Engineer: Our target, a bacterial BolA family transcriptional regulator, offers the binder a surface built from helix, strand and loop, with many histidines, a few arginines and some greasy patches. The binder is an 82-residue minibinder. Here are the two chains we start from.
Target: MTEHKTQLSRASRIETQLRELFSPVHFVLTDQSSQHAGHAGARPGGETHYHLSMHAAAFQGLSRVARQRLVYDALREEFDTGLHALTLDLKEAAGA
Starting binder: QEPLSPEELERAARKAIRYGERELKRLYGKSDPIEVVVVDKAWPNDPSNRVASVLFRLISSSGKVRPVTLILGEELVKSILQ

Predicted structure:
């Protein structure tokens, strides 16, 4: 053990970043890593599979691909460091 | 890194679809059975786009529709092709 380290989870980092960037009116992030490990508790830490439901005004008028690109761009570092799969339910805010 | 052949893309797409269907049924199908329909898919085809995506439509028993996108990071895309 040779490193001091930030205790922030991937979920916390994602939530903080996306709330700052999109100011969503609805945000639910679900860690699904244990459901895909094959064994309950077999993978230490997990933090590899998530589902995001987010509604934000920033998505108004954007195609689904454009919305997902905004989220991917915001989370690029997470994908680079172990985020394997992210399912996205991205909606505009009601009425725009 | 290496370009995916059409055959590799097809295999990866089928595996990603099965993965997404299972995950989304677990997440959204617990209290109300859902049908998962594939609407579109996009695979990495240039250096600026290193992720694969699959667009699903989840249809509840009452007929409500929820669109959901799966994004797969580069490592999982490689693993799917194994």
């Amino acid at each position: 053990m040779t490193e001091h380290k930030t205790q922030l989870s991937r979920a916390s980092r994602i939530e903080t970043q996306l709330r700052e960037l999109f100011s969503p009116v609805h945000f639910v992030l679900t860690d699904q890593s244990s459901q895909h490990a094959g064994h309950a508790g077999a993978r230490p830490g997990g933090e590899t599979h998530y589902h995001l439901s987010m509604h934000a005004a920033a998505f108004q008028g954007l195609s689904r691909v454009a919305r997902q690109r905004l989220v991917y761009d915001a989370l690029r570092e997470e994908f680079d460091t172990g985020l394997h799969a992210l399912t996205l339910d991205l909606k505009e805010a009601a009425g725009a | 890194q290496e370009p995916l052949s059409p055959e590799e893309l097809e295999r990866a797409a089928r595996k990603a679809i099965r993965y997404g269907e299972r995950e989304l049924k677990r997440l959204y199908g617990k209290s109300d059975p859902i049908e998962v329909v594939v609407v579109d898919k996009a695979w990495p085809n240039d250096p600026s786009n290193r992720v694969a995506s699959v667009l699903f439509r989840l249809i509840s028993s009452s007929g409500k529709v929820r669109p959901v996108t799966l994004i797969l990071g580069e490592e999982l895309v490689k693993s799917i092709l194994q």
What does the binder cover, and how far can we trust the picture?

Analyst: Every structure and every binding outcome we discuss is computed; none is a laboratory measurement, so whether any of these designs really binds is unknown. In the model, the binder's helix 1 lies near target H36, H49, H51 and T87. Its strand 3 runs along the target strand holding L86, L88 and D89, pairing backbone to backbone. Strand 2 and the loops reach target R64, Q68 and Y72.

Engineer: Start with strand 3 of the binder. Good or bad for binding: R66A?

Analyst: Bad, according to the prediction, so R66 stays. In the starting design, binder R66 forms a salt bridge with target D89, although target K91 brings a like charge close by. The model gives A66 no reliable placement. The likely reason is charge: alanine has none to offer D89.

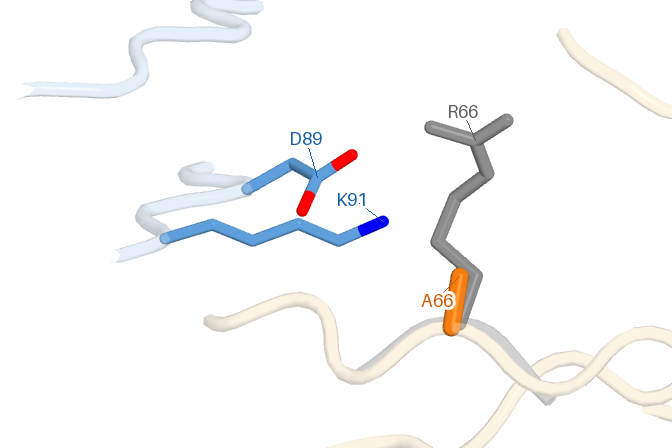
Close-up of R66A laid onto the earlier design's pose, with the old side chain gray, the new one orange and target residues D89 and K91 blue. Here and below, any dashes link polar atoms that lie close in one sampled model; the discussion ignores those that don't recur across predictions.

Engineer: Next, a helix 1 swap and a strand 3 swap together. If E23R/V68T went into the binder, would the complex with the target be more or less stable?

Analyst: Less stable, the predictions say, and neither swap is kept. Binder E23 rests against target H36, and V68 against target T87. Neither new side chain is placed with confidence. Threonine is more polar than valine, which may cost some greasy contact at 68, but the pair can't be separated.

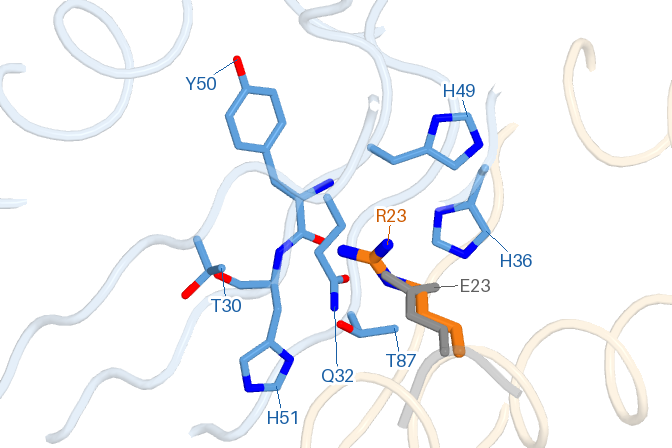
Close-up of E23R laid onto the earlier design's pose, with target residues including Q32, H36, H51 and T87.

Engineer: Now two helix 1 positions and the end of strand 3. Will the target be bound less tightly after Y19E/E23Y/L72A?

Analyst: Yes, less tightly, as predicted, and the best design so far is unchanged. Binder Y19 sits against target H36, H49 and A85, E23 touches H36, and L72 makes only slight contact with H84 and A85. The mutant's pose is too uncertain to read new contacts. Y19E and L72A both remove greasy surface, a possible cause, but the blame can't be divided among three swaps.

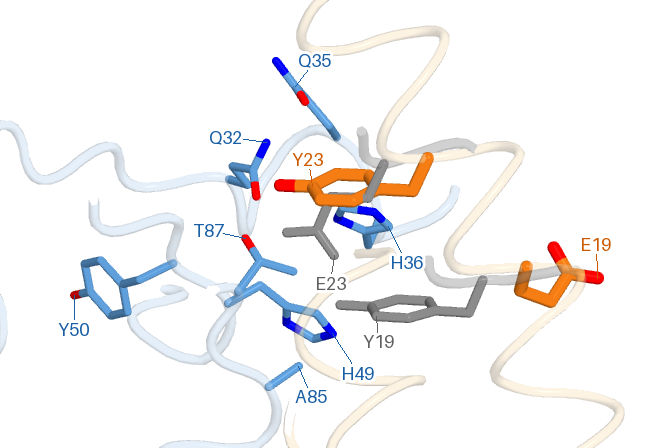
Close-up of Y19E and E23Y laid onto the earlier design's pose, with target residues including H36, H49, A85 and T87.

Engineer: Stay in strand 3, with one swap. So if I introduce L70P, does binding go down?

Analyst: Yes, it's predicted to drop, and L70 stays. Binder L70 packs against target T87, between two residues whose backbones pair with the target strand. P70 has no dependable modelled position. Proline lacks the backbone N–H that strands use for pairing, so it is probably a poor fit here.

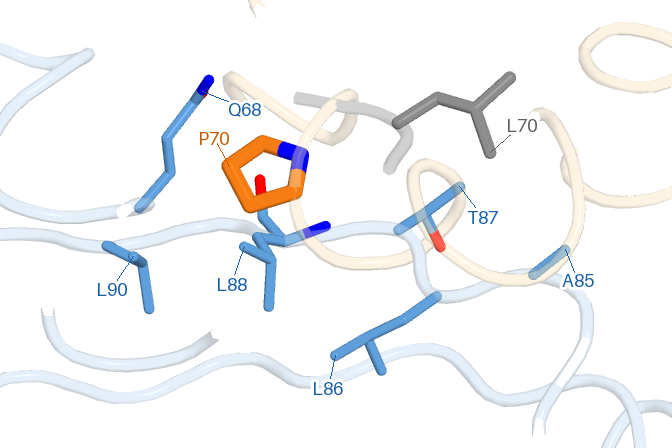
Close-up of L70P laid onto the earlier design's pose, with target residues including L86, T87 and L88.

Engineer: Same position, different chemistry. Would the L70H variant hurt the binder's grip on the target?

Analyst: Yes, the modelled binding weakens, and leucine is retained. The contact at stake is again L70 against target T87, and H70 can't be placed with any certainty. Histidine is more polar than leucine, which may suit this greasy contact less well.

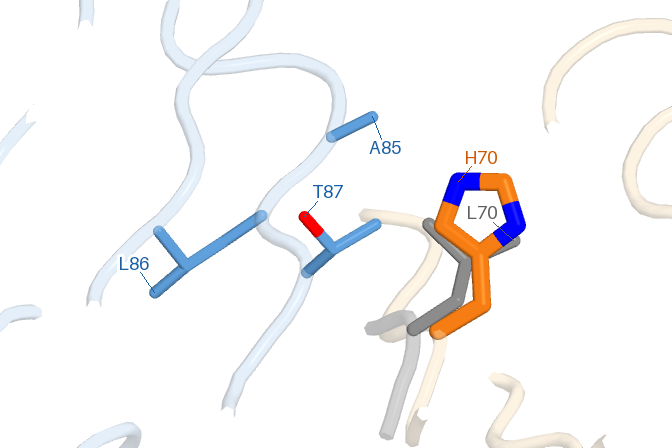
Close-up of L70H, with target residues A85, L86 and T87.

Engineer: Try position 70 once more, alongside a helix 1 residue. Good or bad for binding: Y28N/L70A?

Analyst: Bad, by prediction, and neither swap is carried forward. Binder Y28 both hydrogen-bonds to target H51 and packs against it, while L70 covers T87. The model is unsure where N28 and A70 go. Both are smaller, so lost contact area is a reasonable guess, though the result belongs to the pair.

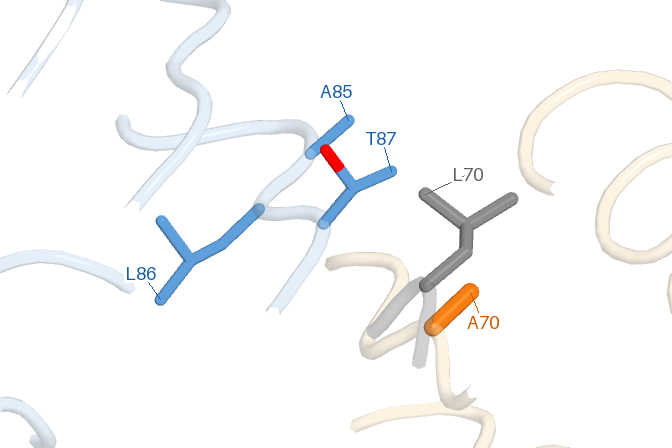
Close-up of L70A, with target residues A85, L86 and T87.

Engineer: Now a loop residue and a strand 3 residue. If R50W/V68K went in, would the complex be more or less stable?

Analyst: Less stable, in the predictions, so both originals remain. Binder R50 only grazes target Y72, whereas V68 packs against T87. Neither W50 nor K68 gets a trustworthy position. Lysine puts a charge where valine made a greasy contact, a plausible cost, but R50W may matter too.

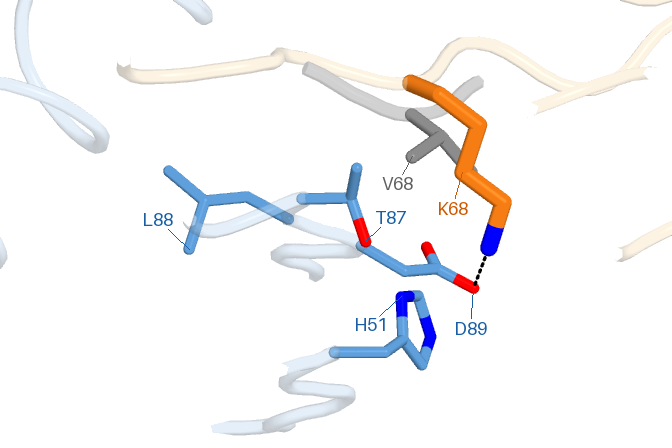
Close-up of V68K, with target residues H51, T87, L88 and D89.

Engineer: Next come helix 1, strand 2 and strand 3 at once. Will the target be bound less tightly after E23Y/L55F/I71V?

Analyst: No, more tightly, the predictions say, and this mutant becomes the best design so far. Where E23 met only target H36, Y23 also reaches H49 and T87. F55 keeps L55's contact with R64 and adds V65. V71 still packs on F79 and L88, adds Q68, and keeps its backbone pairing with L86. The larger aromatic side chains at 23 and 55 may supply extra contact, but credit goes to the trio. Binder T69 loses its hydrogen bond to target Q68.

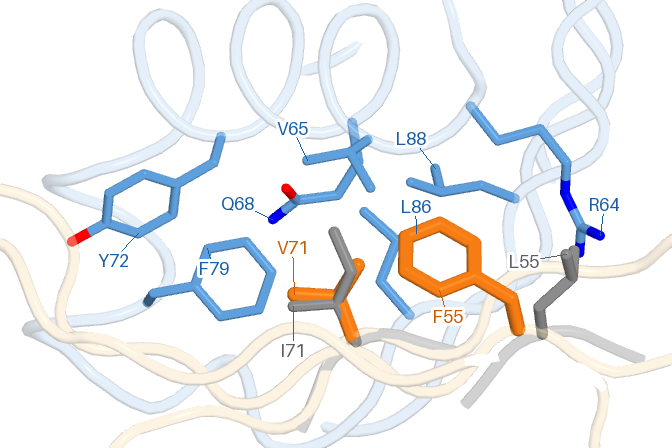
Close-up of L55F and I71V, with target residues including R64, V65, Q68, F79 and L88.

Engineer: From that design, a swap in strand 3 and one in helix 2. So if I introduce T69D/L76M, does binding go down?

Analyst: No, it's expected to go up, and both swaps are kept. Binder T69 packs on target Q68 and L88; D69 instead forms a salt bridge with R64 while its backbone still pairs with L88. M76 keeps L76's contact with H84 and adds A40 and G41. Opposite charges at D69 and R64 offer a likely reason, though M76 could share the credit.

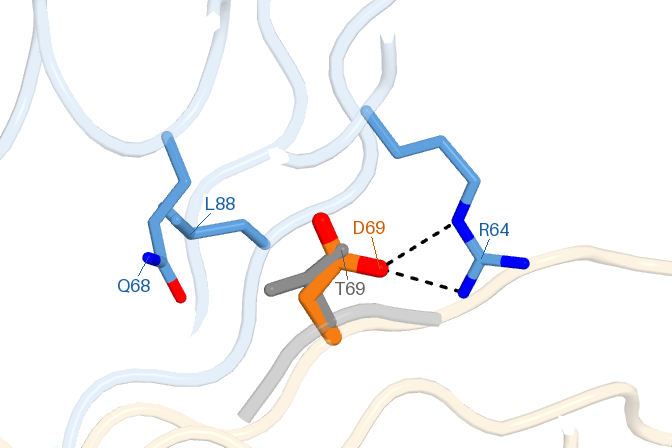
Close-up of T69D, with target residues R64, Q68 and L88.

Engineer: Two loop positions and strand 3 now. Would the S48R/V51L/V71A variant hurt the binder's grip on the target?

Analyst: Yes, weaker binding is predicted, and the best design so far stands. A71 keeps the backbone pairing with target L86 and the contact with Q68, but loses V71's packing on F79 and L88. L51 keeps Y72 and F79 and adds Q68. At 48, the binder's backbone hydrogen bond moves from target R69 to R76. Alanine may simply be too small at 71, though three swaps came together.

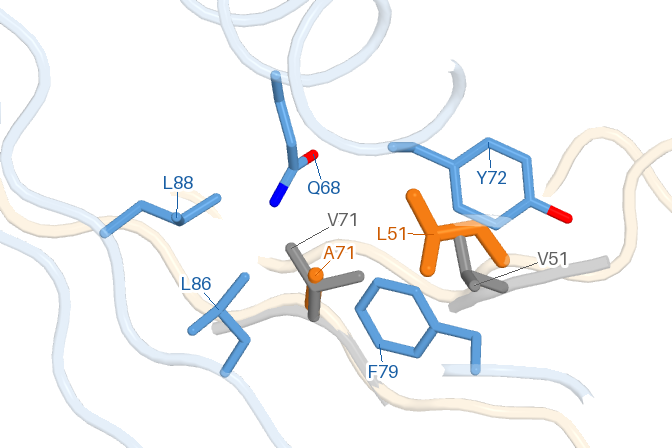
Close-up of V51L and V71A, with target residues including Q68, Y72, F79 and L88.

Engineer: Go the other way in size at 71, with two helix 1 swaps. Good or bad for binding: Y23K/Y28T/V71Y?

Analyst: Bad, and by a large margin in the predictions; none is kept. Binder Y23 packs on target H36 and T87, Y28 hydrogen-bonds to H51, and V71 sits against Q68, F79 and L88. All three replacements lack a credible modelled position. Tyrosine may be too bulky for the space valine fills, but the trial doesn't isolate it.

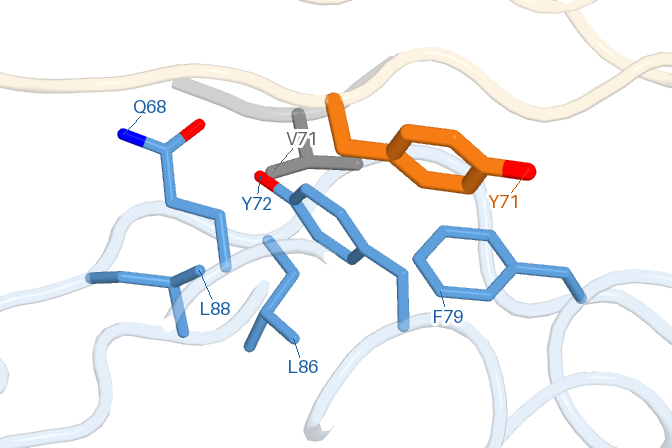
Close-up of V71Y, with target residues including Q68, F79, L86 and L88.

Engineer: Take position 23 by itself. If Y23N went into the binder, would the complex be more or less stable?

Analyst: More stable, by prediction, and N23 joins the best design so far. Y23 packs on target H36 and T87; N23 gives that up for a hydrogen bond to Q32. Nearby, binder L24 now packs on T87, and Y19 packs on H49 and A85 but loses its hydrogen bond to H49. Binder R26 and R50 also lose hydrogen bonds, to H39 and Y72. A small polar side chain may suit polar Q32, but these mixed changes don't fully explain the gain.

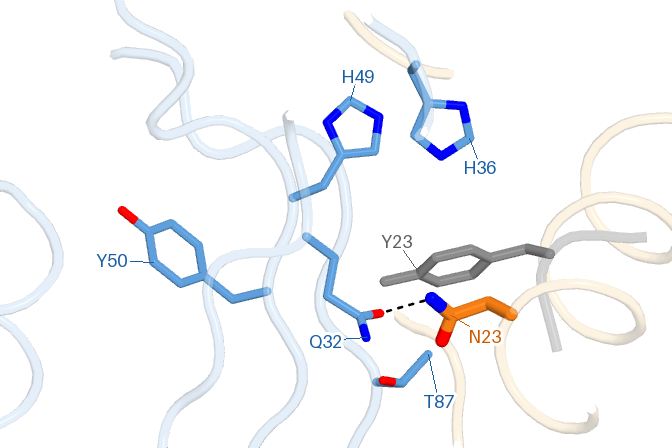
Close-up of Y23N, with target residues including Q32, H36, H49 and T87.

Engineer: Now helix 1, strand 2 and strand 3 again. Will the target be bound less tightly after L24Y/F55Y/L70A?

Analyst: Yes, far less tightly, in the predictions, and all three are dropped. Binder L24 and L70 both pack on target T87, while F55 covers R64, V65 and Q68. The mutant's contacts can't be read reliably. Losing leucine's bulk at 70 may contribute, but the other swaps could matter as much.

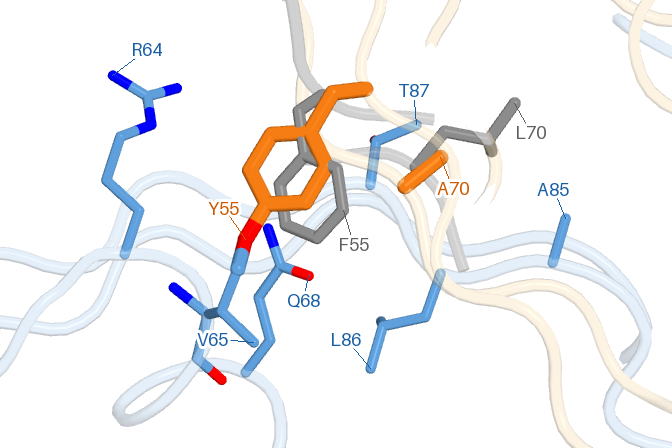
Close-up of F55Y and L70A, with target residues including R64, V65, Q68 and T87.

Engineer: Next, helix 1, a loop and strand 2. So if I introduce L27Q/P44L/F55S, does binding go down?

Analyst: No, it's predicted to rise, and all three carry forward. Q27 keeps L27's packing on target Q32 and H51 and adds hydrogen bonds to H51 and T87. S55 trades F55's packing on R64, V65 and Q68 for a hydrogen bond to Q68. Position 44 has no steady contact before or after. Polar side chains may suit these polar neighbors, though the trio shares the result. Elsewhere, binder Y19 exchanges packing for a hydrogen bond to H49.

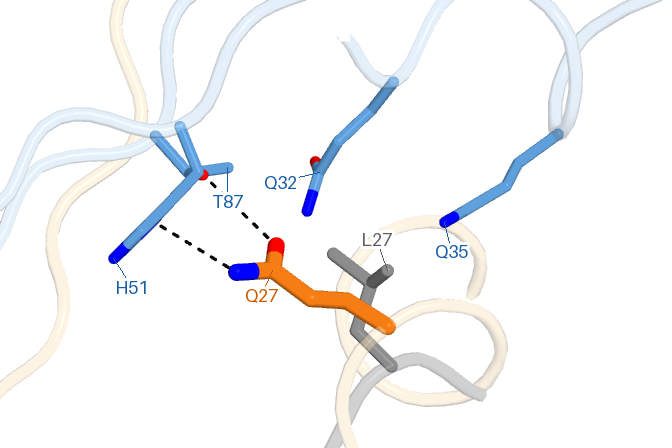
Close-up of L27Q, with the old binder laid onto the new pose and target residues Q32, Q35, H51 and T87.

Engineer: A single strand 2 swap this time. Would the S53G variant hurt the binder's grip on the target?

Analyst: No, it's predicted to improve it, and G53 is kept. S53 hydrogen-bonds to target Q68; G53 hardly meets it. Q27 also loses its contacts with H51 and T87. In return, binder A42 packs on V65, L44 packs on Q68, and W43's backbone hydrogen-bonds to R69. Glycine's small size may let the neighboring segment settle closer, but the contacts alone don't prove that.

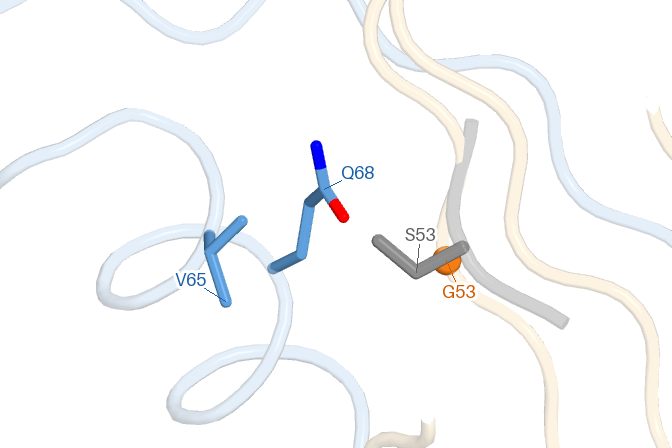
Close-up of S53G, with target residues V65 and Q68.

Engineer: Strand 2 and strand 3 together. Good or bad for binding: F56W/V71I?

Analyst: Bad, with a large predicted loss, so both originals stay. Binder F56 uses its backbone to hydrogen-bond to target R64. V71 packs on Q68 and F79 and pairs with L86 through its backbone. Neither replacement settles convincingly in the model. Tryptophan's extra bulk is a possible problem, but the two effects can't be split.

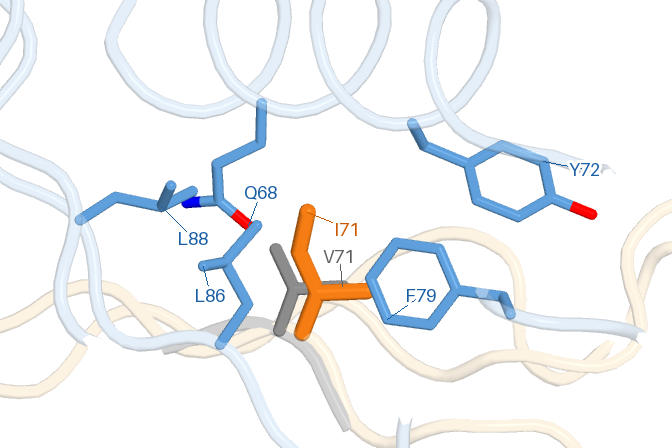
Close-up of V71I, with target residues including Q68, Y72, F79 and L86.

Engineer: And V71I in other company. If V39E/N45G/V71I went in, would the complex be more or less stable?

Analyst: Less stable, as modelled, and nothing is adopted. E39 gains a salt bridge with target R64, and I71 packs more widely, on target V71, Y72 and L88 as well as Q68 and F79. G45, however, loses most of N45's packing on Y72. That small loss doesn't clearly explain the result; contacts gained don't guarantee tighter predicted binding.

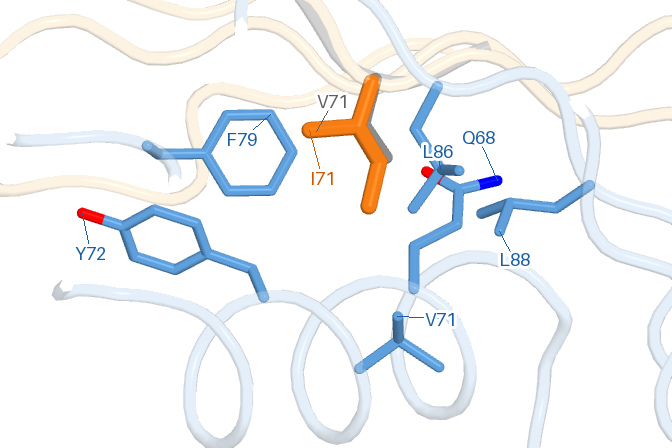
Close-up of V71I, with target residues including Q68, V71, Y72, F79 and L88.

Engineer: Which design comes out on top overall?

Analyst: The S53G mutant, which carries every swap kept along the way. Its binding is predicted to be far stronger than the starting design's.
Final binder: QEPLSPEELERAARKAIRYGERNLKRQYGKSDPIEVVVVDKAWLNDPSNRVAGVSFRLISSSGKVRPVDLVLGEEMVKSILQ

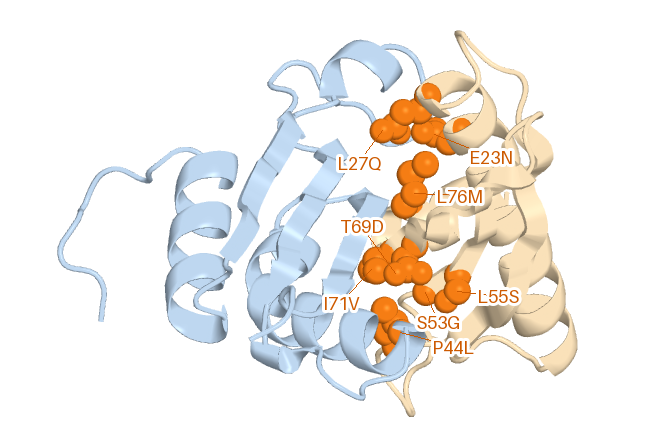
The whole final complex, with the target pale blue, the binder pale orange and side chains that differ from the start as orange spheres.

Engineer: So what does this target want from a binder?

Analyst: The predictions favor strand 3 as the core. Keep a positive charge at 66 for target D89: R66A fails alone. Keep leucine at 70, since proline and histidine each fail alone and alanine fails twice in company. At 71, valine looks best; alanine, tyrosine and isoleucine all fall short in later mixed trials. Valine also looks safer than threonine or lysine at 68, again from mixed trials. An acid at 69 can pair with target R64, though it arrived with L76M.

Around that core, small or polar side chains do well. N23 and G53 each help alone, while Q27 and S55 help as part of a group. F55 was also accepted earlier, so 55 has no single answer. In the final model, the loop at 44, 45 and 51 packs on target Y72, and the confident contacts no longer include helix 1.

Avoid proline in the pairing strand, charge in place of its greasy contacts, and the assumption that another salt bridge must help.